The target is the glycine cleavage system H protein from Burkholderia cenocepacia.

Target sequence: MSNVPADLKYTDEHEWIRTEADGTLTVGITDHAQSTLGDIVFLELPEVGKSVNAGDAVGVVESVKAASDIYSPVSGEVVAVNEAATDAPEEVNGDAYGVWLFKIKLAAGASTDKLIDADAYSKLID

Starting antibody Fv, with VH and VL each numbered sequentially: VH: QVQLVQSGAEVKKPGASVKVSCKASGYTYTYVAFHWVRQAPGQGLEWVGWIYFYNGETFYAQKFRGRVTMTRDTSISTAYMELSRLRSDDTAVYYCARNAAKQSPFVFHYWGRGTLVTVSS VL: QAVLTQPPSVSGAPGQRVTISCTGSSSLSGRSNLVHWYQQLPGTAPKLLIYGNDKRASGVPDRFSGSKSGTSASLAITGLQAEDEADYYCQSFDNSLGVLVFGGGTQLTVL

This is the structural model for those sequences.
Amino acid sequence: MSNVPADLKYTDEHEWIRTEADGTLTVGITDHAQSTLGDIVFLELPEVGKSVNAGDAVGVVESVKAASDIYSPVSGEVVAVNEAATDAPEEVNGDAYGVWLFKIKLAAGASTDKLIDADAYSKLID
Amino acid sequence: QVQLVQSGAEVKKPGASVKVSCKASGYTYTYVAFHWVRQAPGQGLEWVGWIYFYNGETFYAQKFRGRVTMTRDTSISTAYMELSRLRSDDTAVYYCARNAAKQSPFVFHYWGRGTLVTVSS
Amino acid sequence: QAVLTQPPSVSGAPGQRVTISCTGSSSLSGRSNLVHWYQQLPGTAPKLLIYGNDKRASGVPDRFSGSKSGTSASLAITGLQAEDEADYYCQSFDNSLGVLVFGGGTQLTVL
């Protein structure tokens, strides 16, 4: 049974989202995603300063047996990436919700309609 | 710089087995995949399967399942491929290949020189 | 069934540009289906040339370049030289089947 924190938002592509106090969105992959992939050996993350649209494939996560795109949950600008995660990708397996991948500043007027709560996400991966 | 050193050429009869080794020199990083790729005379490259060096997990191309076994010995940085019930159309150069540390495991950054396996009656 | 299709041969004169195509509907359909290219000189092991669609491996001259669009990838070689005469293979990971796939190879002839 995958851990699904109640205080996060999610996508149907297995990203989690935390809204920070300054309104910045912190993004990672869920415990379900890391468990399904197996040992993560490679991450490719977006560049800081890139403008993205909701649903864009902005990165890649790989194990020896699987690859998955990482999608942007919202339209906005990438304002940070977690270089420590690319240097030690296996740490995502140990703490999917602590090892964030990138941060986005939400574009003015951008929709968050595709974000779902923990209950909806739990039903999706059931 | 990683070097992959493979065992020498083998001549086998149909029905026999062969075991090819691939030793990584200067190697300490284990979160990599060793791939085996073969090439019959005058033909293209054919992927056989991989072994994840860290835990020994394997995955084989469908064509080889039931006849191939991949193993590794982390203490000597060596991967092995054994192919059983050999047929004349298994005659090929067998390469080991590996990804670079912290790079995609689906990219073959390093290649051995190949091991010629000849199967003839 | 995972298939990557390459032309069996291409040719060009010294100094010219050639391209080698690599097409696969299932093997290249997703963004995570990255394409990699290998050069195999006669009698030698393959050598990584391009990875991740468009990134050159260490020591590869900038006259080699790669691209991918949709289900098709391309290797371009400009300023063609005699030592470029070799076989070239594309390769991808097919996420849907969980397998690694090589193209059939392209024999490049210079002259």
């Amino acid at each position: 049974m995958s851990n699904v924190p109640a205080d996060l938002k999610y996508t149907d592509e297995h990203e989690w989202i935390r809204t920070e106090a300054d309104g910045t969105l912190t993004v990672g992959i869920t415990d379900h995603a890391q468990s399904t992939l197996g040992d993560i050996v490679f991450l490719e993350l977006p560049e800081v300063g890139k403008s993205v649209n909701a649903g864009d494939a902005v990165g890649v996560v790989e194990s020896v047996k699987a690859a998955s795109d990482i999608y942007s949950p919202v339209s906005g600008e990438v304002v940070a990436v977690n270089e420590a995660a690319t240097d030690a990708p296996e740490e995502v397996n140990g703490d999917a919700y602590g090892v964030w991948l990138f941060k986005i500043k939400l574009a003015a007027g951008a929709s968050t309609d595709k974000l779902i709560d923990a209950d909806a996400y739990s039903k999706l991966i059931d | 710089q990683v070097q992959l050193v493979q065992s020498g050429a083998e001549v086998k009869k149909p029905g026999a087995s062969v075991k090819v080794s691939c030793k990584a020199s200067g190697y300490t990083y284990t979160y990599v995949a060793f791939h085996w790729v073969r090439q019959a005379p005058g033909q293209g490259l054919e992927w056989v399967g991989w072994i994840y060096f860290y835990n020994g997990e394997t995955f084989y191309a469908q064509k080889f399942r039931g006849r191939v076994t991949m193993t590794r010995d982390t203490s000597i940085s060596t991967a092995y491929m054994e192919l059983s019930r050999l047929r004349s159309d298994d005659t090929a150069v067998y390469y080991c290949a590996r990804n670079a540390a912290k790079q995609s495991p689906f990219v073959f950054h390093y290649w051995g020189r190949g091991t010629l396996v000849t199967v003839s009656s | 069934q995972a298939v990557l299709t390459q032309p069996p041969s291409v040719s060009g004169a010294p100094g010219q540009r050639v391209t080698i195509s690599c097409t696969g509907s299932s093997s290249l359909s997703g963004r995570s289906n990255l394409v990699h290219w290998y050069q195999q000189l006669p009698g030698t092991a393959p050598k990584l040339l391009i990875y991740g669609n468009d990134k050159r491996a260490s020591g590869v001259p900038d006259r080699f370049s790669g691209s991918k669009s949709g289900t098709s990838a391309s290797l371009a070689i400009t300023g063609l030289q005699a030592e470029d005469e070799a076989d070239y293979y594309c390769q991808s990971f097919d996420n849907s089947l969980g397998v690694l796939v090589f193209g059939g190879g392209t024999q490049l002839t210079v002259l």

Every structure here is computed, and each change is judged from a modelled interface, not from a measurement.

## Mutant 1: VH Y29S and Q103K

VH Tyr29 has no stable contact with the target, and VH Gln103 only grazes the target's Val41 and Phe42. With both swapped, predicted affinity decreases, so the starting Fv remains the working design.

The new side chains touch no more than the old ones, and VH Trp50 even gains a hydrogen bond to the backbone of target Val64. The contacts don't explain the loss.

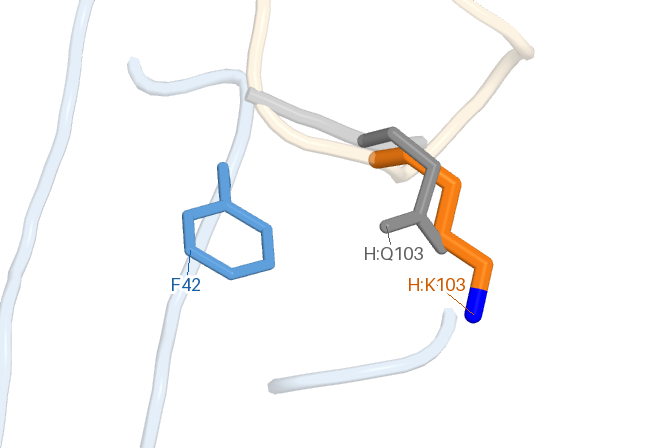
VH Q103K beside target Phe42, with the old side chain gray, the new one orange and the target blue. The close-ups each come from a single predicted structure, whose polar contacts are dashed; only those that persist from model to model count as bonds in the text.

## Mutant 2: VH F106H, VL R31A

VH Phe106 rests against target Glu62, Val64 and Ala66, while VL Arg31 touches target Ala57, near the like-charged Lys50. Predicted affinity increases, and both swaps carry forward.

VH His106 hydrogen bonds to target Glu62 and the backbone of Ser63 and Val64, which a phenyl ring cannot do. VL Ala31 makes only faint contact. The new bonds are the likelier cause, though the two swaps aren't tested separately.

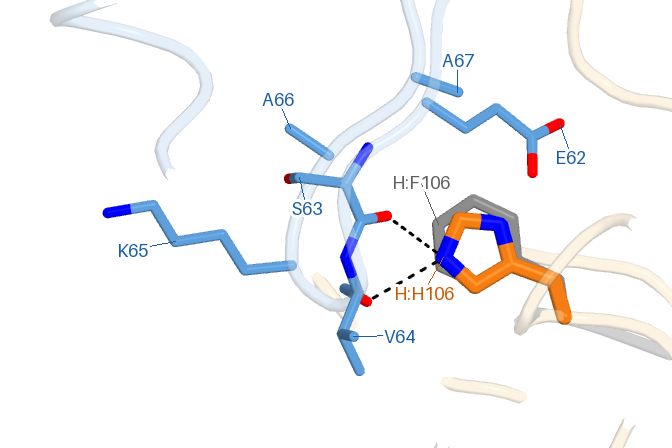
VH F106H with target residues Glu62 through Ala67.

## Mutant 3: VH A33S and P105Y, VL S32L

VH Ala33 touches target Val64, VH Pro105 nestles against Val41, Glu62 and Val64, and the VL Ser32 backbone bonds to Asp69. Predicted affinity decreases sharply, and the mutant is dropped.

VH Tyr105 still reaches both valines and VL Leu32 meets target Val60 and Ala67, but VH Ser33 hardly reaches Val64. VH Tyr52 also loses target Asp39 and Val41. Replacing a compact, rigid proline with a large ring may displace neighbouring loops, although any of the three swaps could contribute.

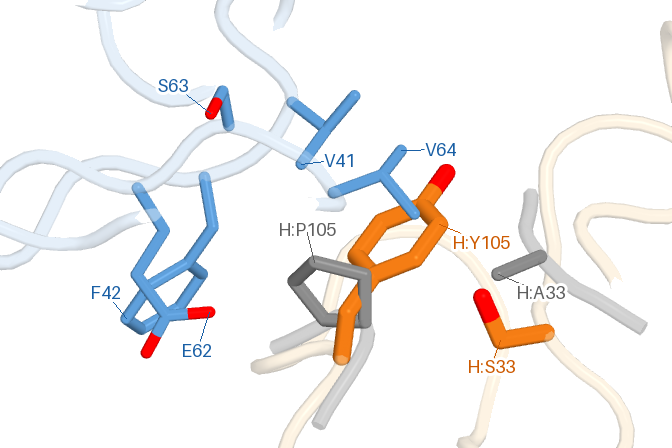
VH P105Y and A33S with target Val41, Phe42, Glu62 and Val64.

## Mutant 4: VH W50M and H106N, VL F93Y

All three positions surround one target loop: VH Trp50 covers Val64 and Lys65, VH His106 bonds to Glu62 through Val64, and VL Phe93 lies along Lys65 through Ala67. The result is a large decrease in predicted affinity, so the working design stands.

VH Met50 loses contact, while VL Tyr93 bonds to the target's Lys65 backbone. VH Asn106 keeps the Glu62 bond but loses both backbone bonds, plausibly because it lacks histidine's reach. That may account for much of the drop.

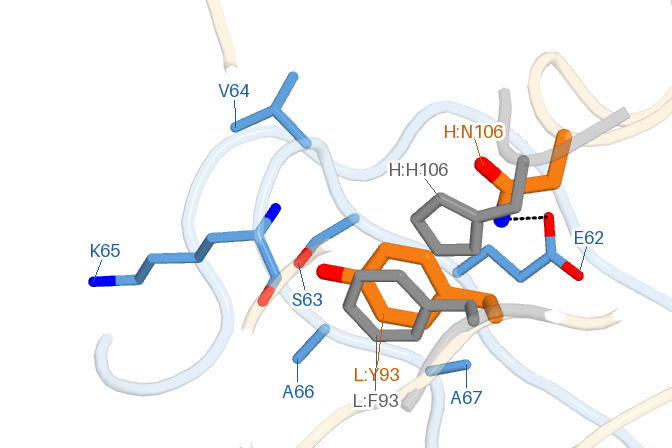
VL F93Y and VH H106N with target Glu62 through Ala67.

## Mutant 5: VH Q103W, VL N95W

VH Gln103 brushes target Val41 and Phe42, and VL Asn95 sits against Ala67, bonding to its backbone. Predicted affinity decreases steeply, and neither swap is kept.

The antibody can no longer be placed reliably, so there are no new contacts to read. One or both tryptophans may simply be too big.

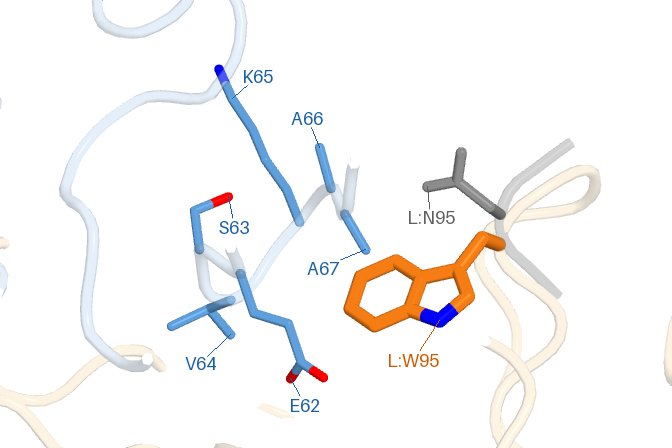
VL N95W with target Glu62 through Ala67.

## Mutant 6: VH Y52F and Q103L

VH Tyr52 lies against target Asp39, Val41 and Val64, with VH Gln103 at the edge of Val41 and Phe42. This pair increases predicted affinity and becomes the working design.

Both new residues keep the old contacts. Nearby, VH Tyr31 reaches target Glu90 and VH Asn55 bonds to Asp39. The gain could come from those shifts, or from leucine better suiting its greasy neighbours.

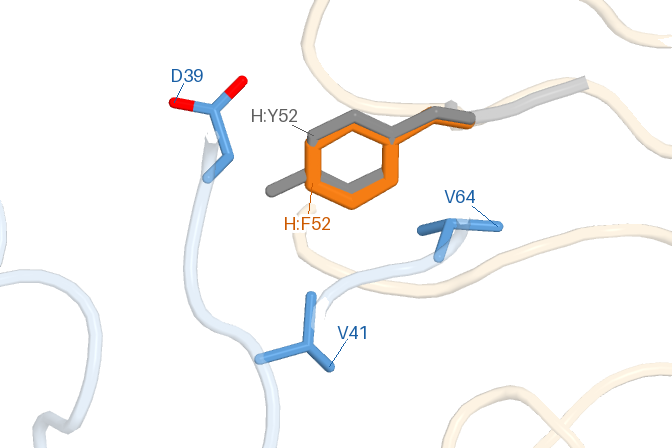
VH Y52F with target Asp39, Val41 and Val64.

## Mutant 7: VH F52Y, VL A31R and L34K

VH Phe52 covers target Asp39, Val41 and Val64. VL Ala31 skims Ala57, Val60 and Asp69, and VL Leu34 just reaches Glu62. Predicted affinity increases slightly, and all three swaps stay.

VL Arg31 and Lys34 both form salt bridges with target Glu44, taking over from VL Lys55, and the arginine stretches along Ala57 through Val60. VH Tyr52 bonds to Asp39, but the recent contacts of VH Tyr31 and Asn55 vanish. Such trading of partners may be why the gain is small.

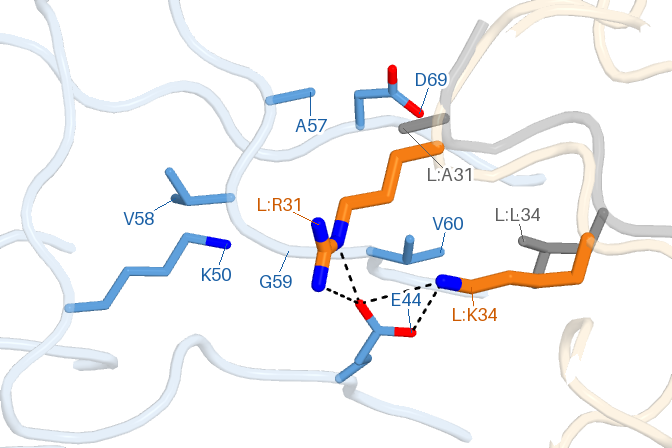
VL A31R and L34K with target Glu44, Lys50, Ala57 through Val60, and Asp69.

## Mutant 8: VL R31K and K34R

The two VL residues bridging to target Glu44 exchange side chains. Predicted affinity decreases, and the exchange is discarded.

Both salt bridges survive, though VH Tyr52 loses its bond to target Asp39. With charge unchanged, side-chain shape may matter, but the contacts offer no clear cause.

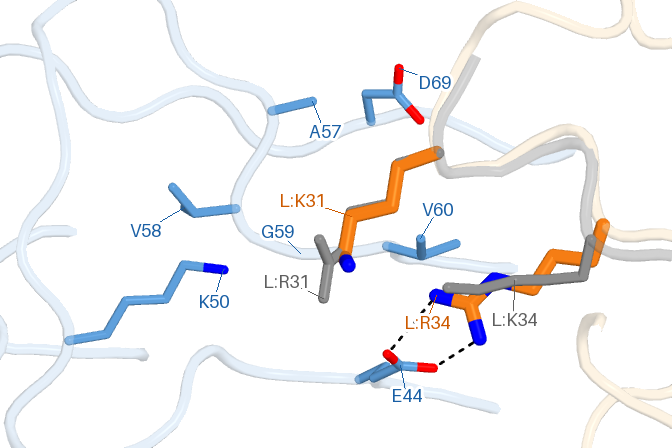
VL R31K and K34R with target Glu44, Lys50, Ala57 through Val60, and Asp69.

## Mutant 9: VH Y31R and A101P

VH Tyr31 makes glancing contact with target Val41, and VH Ala101 has no consistent partner. Here predicted affinity increases, giving a new working design.

VH Arg31 forms salt bridges with target Asp39 and Glu90, a natural match for a long, positive side chain and the probable source of the gain. VH Pro101 stays off the target but might help by stiffening CDR-H3.

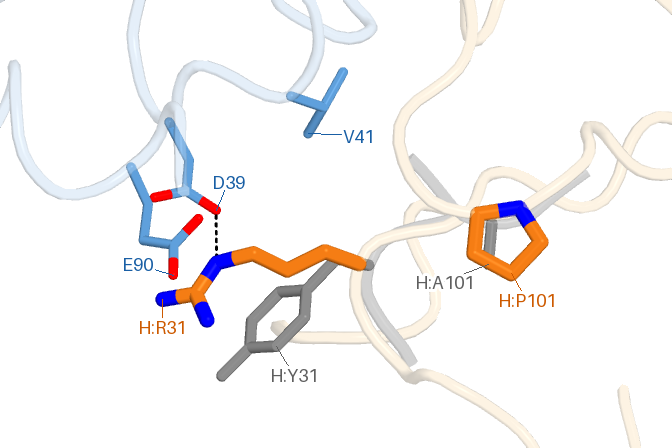
VH Y31R and A101P with target Asp39, Val41 and Glu90.

## Mutant 10: VH Y29H, VL K34H

VH Tyr29 now grazes target Glu90, and VL Lys34 pairs with Glu44. Predicted affinity holds about level, so the working design stays.

VH His29 makes no lasting contact, and VL His34 only brushes target Glu44 and Val60. VL Arg31 loses its Glu44 bridge too, suggesting that these salt bridges contribute little.

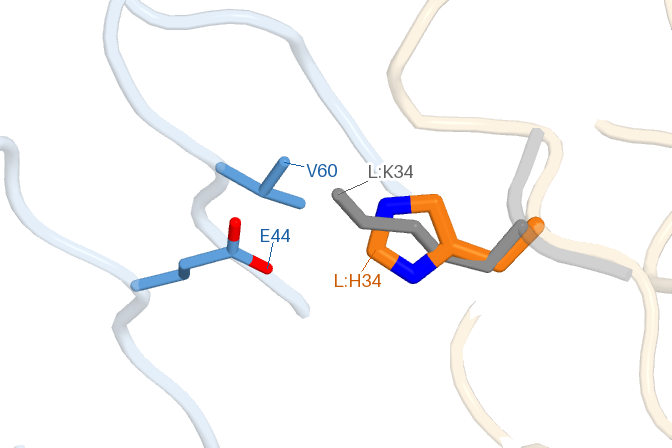
VL K34H with target Glu44 and Val60.

## Mutant 11: VH L103M and S104L

VH Leu103 skims target Val41 and Phe42, while VH Ser104 touches Phe42 and hydrogen bonds to Glu62. The swaps decrease predicted affinity and are set aside.

VH Met103 behaves much as leucine did. VH Leu104 keeps Phe42, but its side chain cannot bond to Glu62, and VH His106 loses close packing there. Poorer support for that target carboxylate is the likely cost.

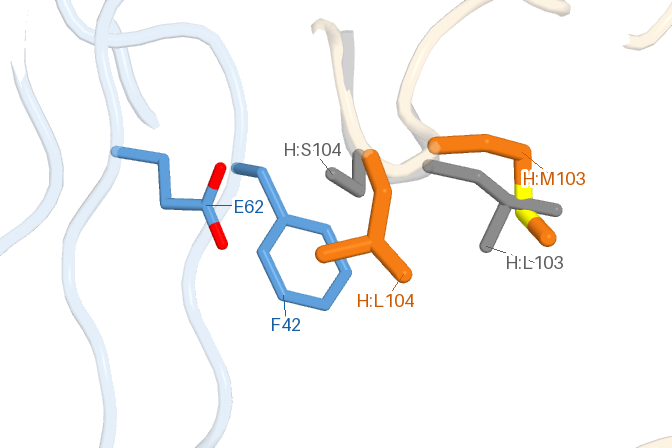
VH S104L and L103M with target Phe42 and Glu62.

## Mutant 12: VH W50Y and P105Y

VH Trp50 covers target Val64 and Lys65, and VH Pro105 fits against Val41, Glu62 and Val64. A large decrease in predicted affinity rules this mutant out.

VH Tyr50 keeps both contacts, but VH Tyr105 loses target Glu62, and VH Arg31 parts from Glu90. This second steep drop involving P105Y points toward the proline, although neither mutant changes it alone.

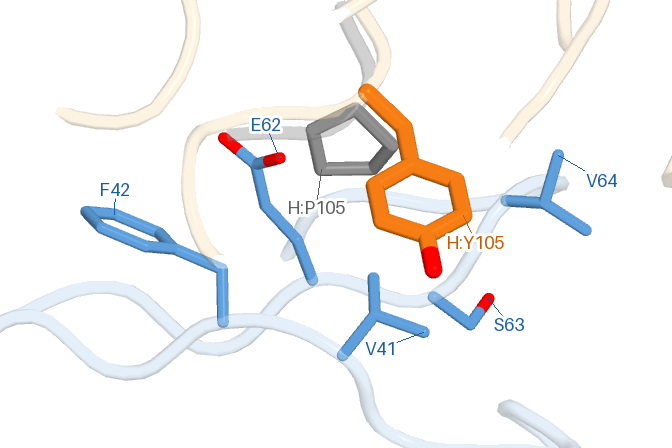
VH P105Y with target Val41, Phe42, Glu62 and Val64.

## Mutant 13: VH W50M and K102F

VH Trp50 rests on target Val64 and Lys65, and VH Lys102 bonds to the Asp87 backbone. Predicted affinity is essentially unchanged, and the swaps are not adopted.

VH Phe102 touches Asp87 without the bond. VH Met50 retains Val64, while VH Phe59 picks up Val64 and Lys65, perhaps compensating. W50M now looks less likely to explain mutant 4.

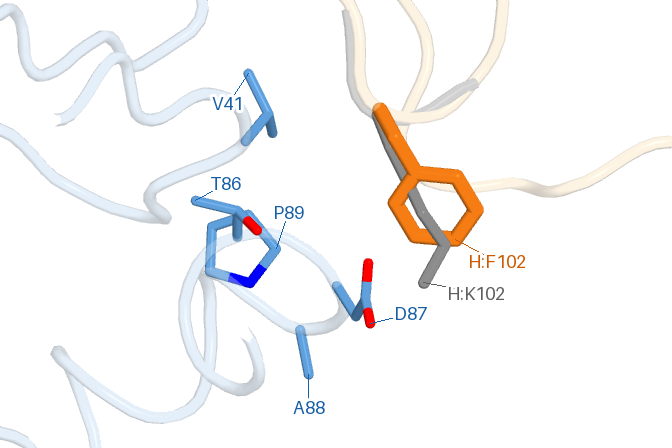
VH K102F with target Val41 and Thr86 through Pro89.

## Mutant 14: VL G30S and R31A

VL Gly30 lightly touches target Asp69. VL Arg31 bridges to Glu44 and runs along Ala57 through Val60. Predicted affinity hardly moves, leaving the working design in place.

Both new residues make only faint contact, but VL Lys55 returns to target Glu44. That substitute, plus relief from the like charge of target Lys50, may offset the arginine's lost contacts.

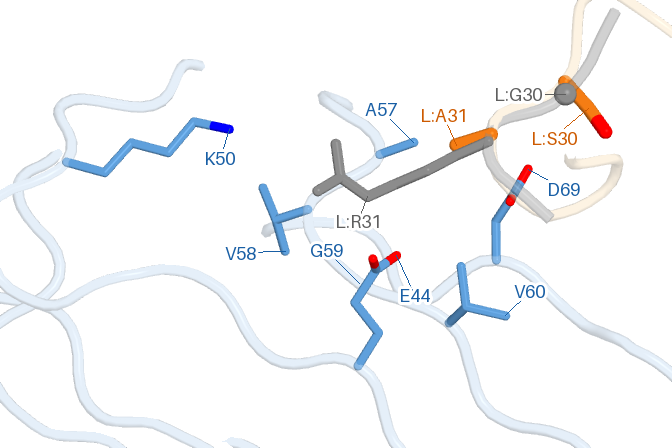
VL R31A and G30S with target Glu44, Lys50, Ala57 through Val60, and Asp69.

## Mutant 15: VH Y29K and W50D

VH Tyr29 sits at the fringe of target Glu90, and VH Trp50 against Val64 and Lys65. There is no real change in predicted affinity, and neither swap carries forward.

VH Lys29 finds no partner and VH Asp50 scarcely reaches Val64. VH Phe59 again covers Val64 and Lys65, which may explain why so drastic a swap is tolerated.

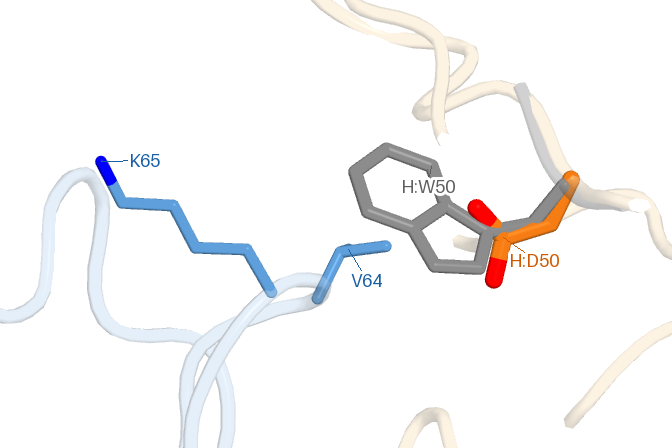
VH W50D with target Val64 and Lys65.

## Mutant 16: VH Y29H and K102G, VL F93Y

VH Tyr29 brushes target Glu90, VH Lys102 bonds to Asp87, and VL Phe93 leans on Ala66 and Ala67. Predicted affinity stays about the same, and the working design is retained.

Both VH contacts disappear, while VL Tyr93 keeps the alanines and adds a bond to the target's Lys65 backbone. Unless these effects cancel, each is minor, leaving H106N the leading suspect in mutant 4.

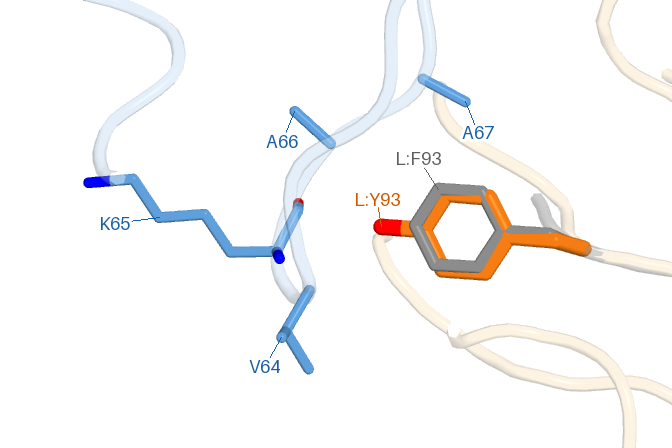
VL F93Y with target Val64 through Ala67.

## Mutant 17: VH K102G, VL R31P

VH Lys102 holds target Asp87, and VL Arg31 spans Glu44, Ala57 through Val60, and Asp69. Predicted affinity remains roughly flat, so these swaps are left behind.

VH Gly102 only grazes target Phe42, while VL Pro31 rests on Ala57 and Asp69. VL Lys55 again takes up Glu44. Neither original side chain appears essential.

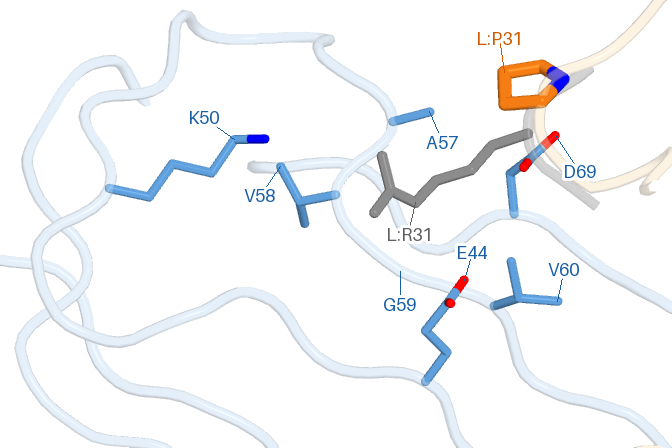
VL R31P with target Glu44, Lys50, Ala57 through Val60, and Asp69.

## The final design

Mutant 9 is the best overall, with a confidently modelled interface and far higher predicted affinity than the start. Its net changes are VH Y31R, A101P, Q103L and F106H, plus VL L34K.

Final sequence: VH: QVQLVQSGAEVKKPGASVKVSCKASGYTYTRVAFHWVRQAPGQGLEWVGWIYFYNGETFYAQKFRGRVTMTRDTSISTAYMELSRLRSDDTAVYYCARNAPKLSPHVFHYWGRGTLVTVSS VL: QAVLTQPPSVSGAPGQRVTISCTGSSSLSGRSNKVHWYQQLPGTAPKLLIYGNDKRASGVPDRFSGSKSGTSASLAITGLQAEDEADYYCQSFDNSLGVLVFGGGTQLTVL

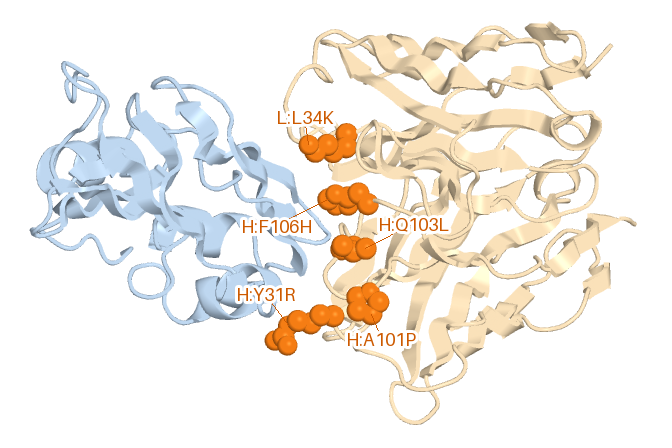
The final complex, with the target pale blue, the antibody pale orange and side chains that differ from the start as orange spheres.

Since swaps always come in groups, the lessons for single positions are inferences. Above all, the predictions favor a close CDR-H3 fit around target Val41, Phe42 and Glu62 through Val64. That means a small hydrogen bond donor at VH 104, a compact proline at VH 105, and a histidine at VH 106 that reaches both Glu62 and the adjoining backbone. They also favor arginine at VH 31, between target Asp39 and Glu90, and possibly leucine at VH 103. Either tyrosine or phenylalanine appears to serve at VH 52 and VL 93.

VH 50, VH 102 and VL 31 accept very different side chains despite their contacts, and no single salt bridge to target Glu44 seems necessary. What the predictions disfavor is added bulk at VH 104 or 105, loss of the backbone bonds from VH 106, and tryptophans placed together at VH 103 and VL 95.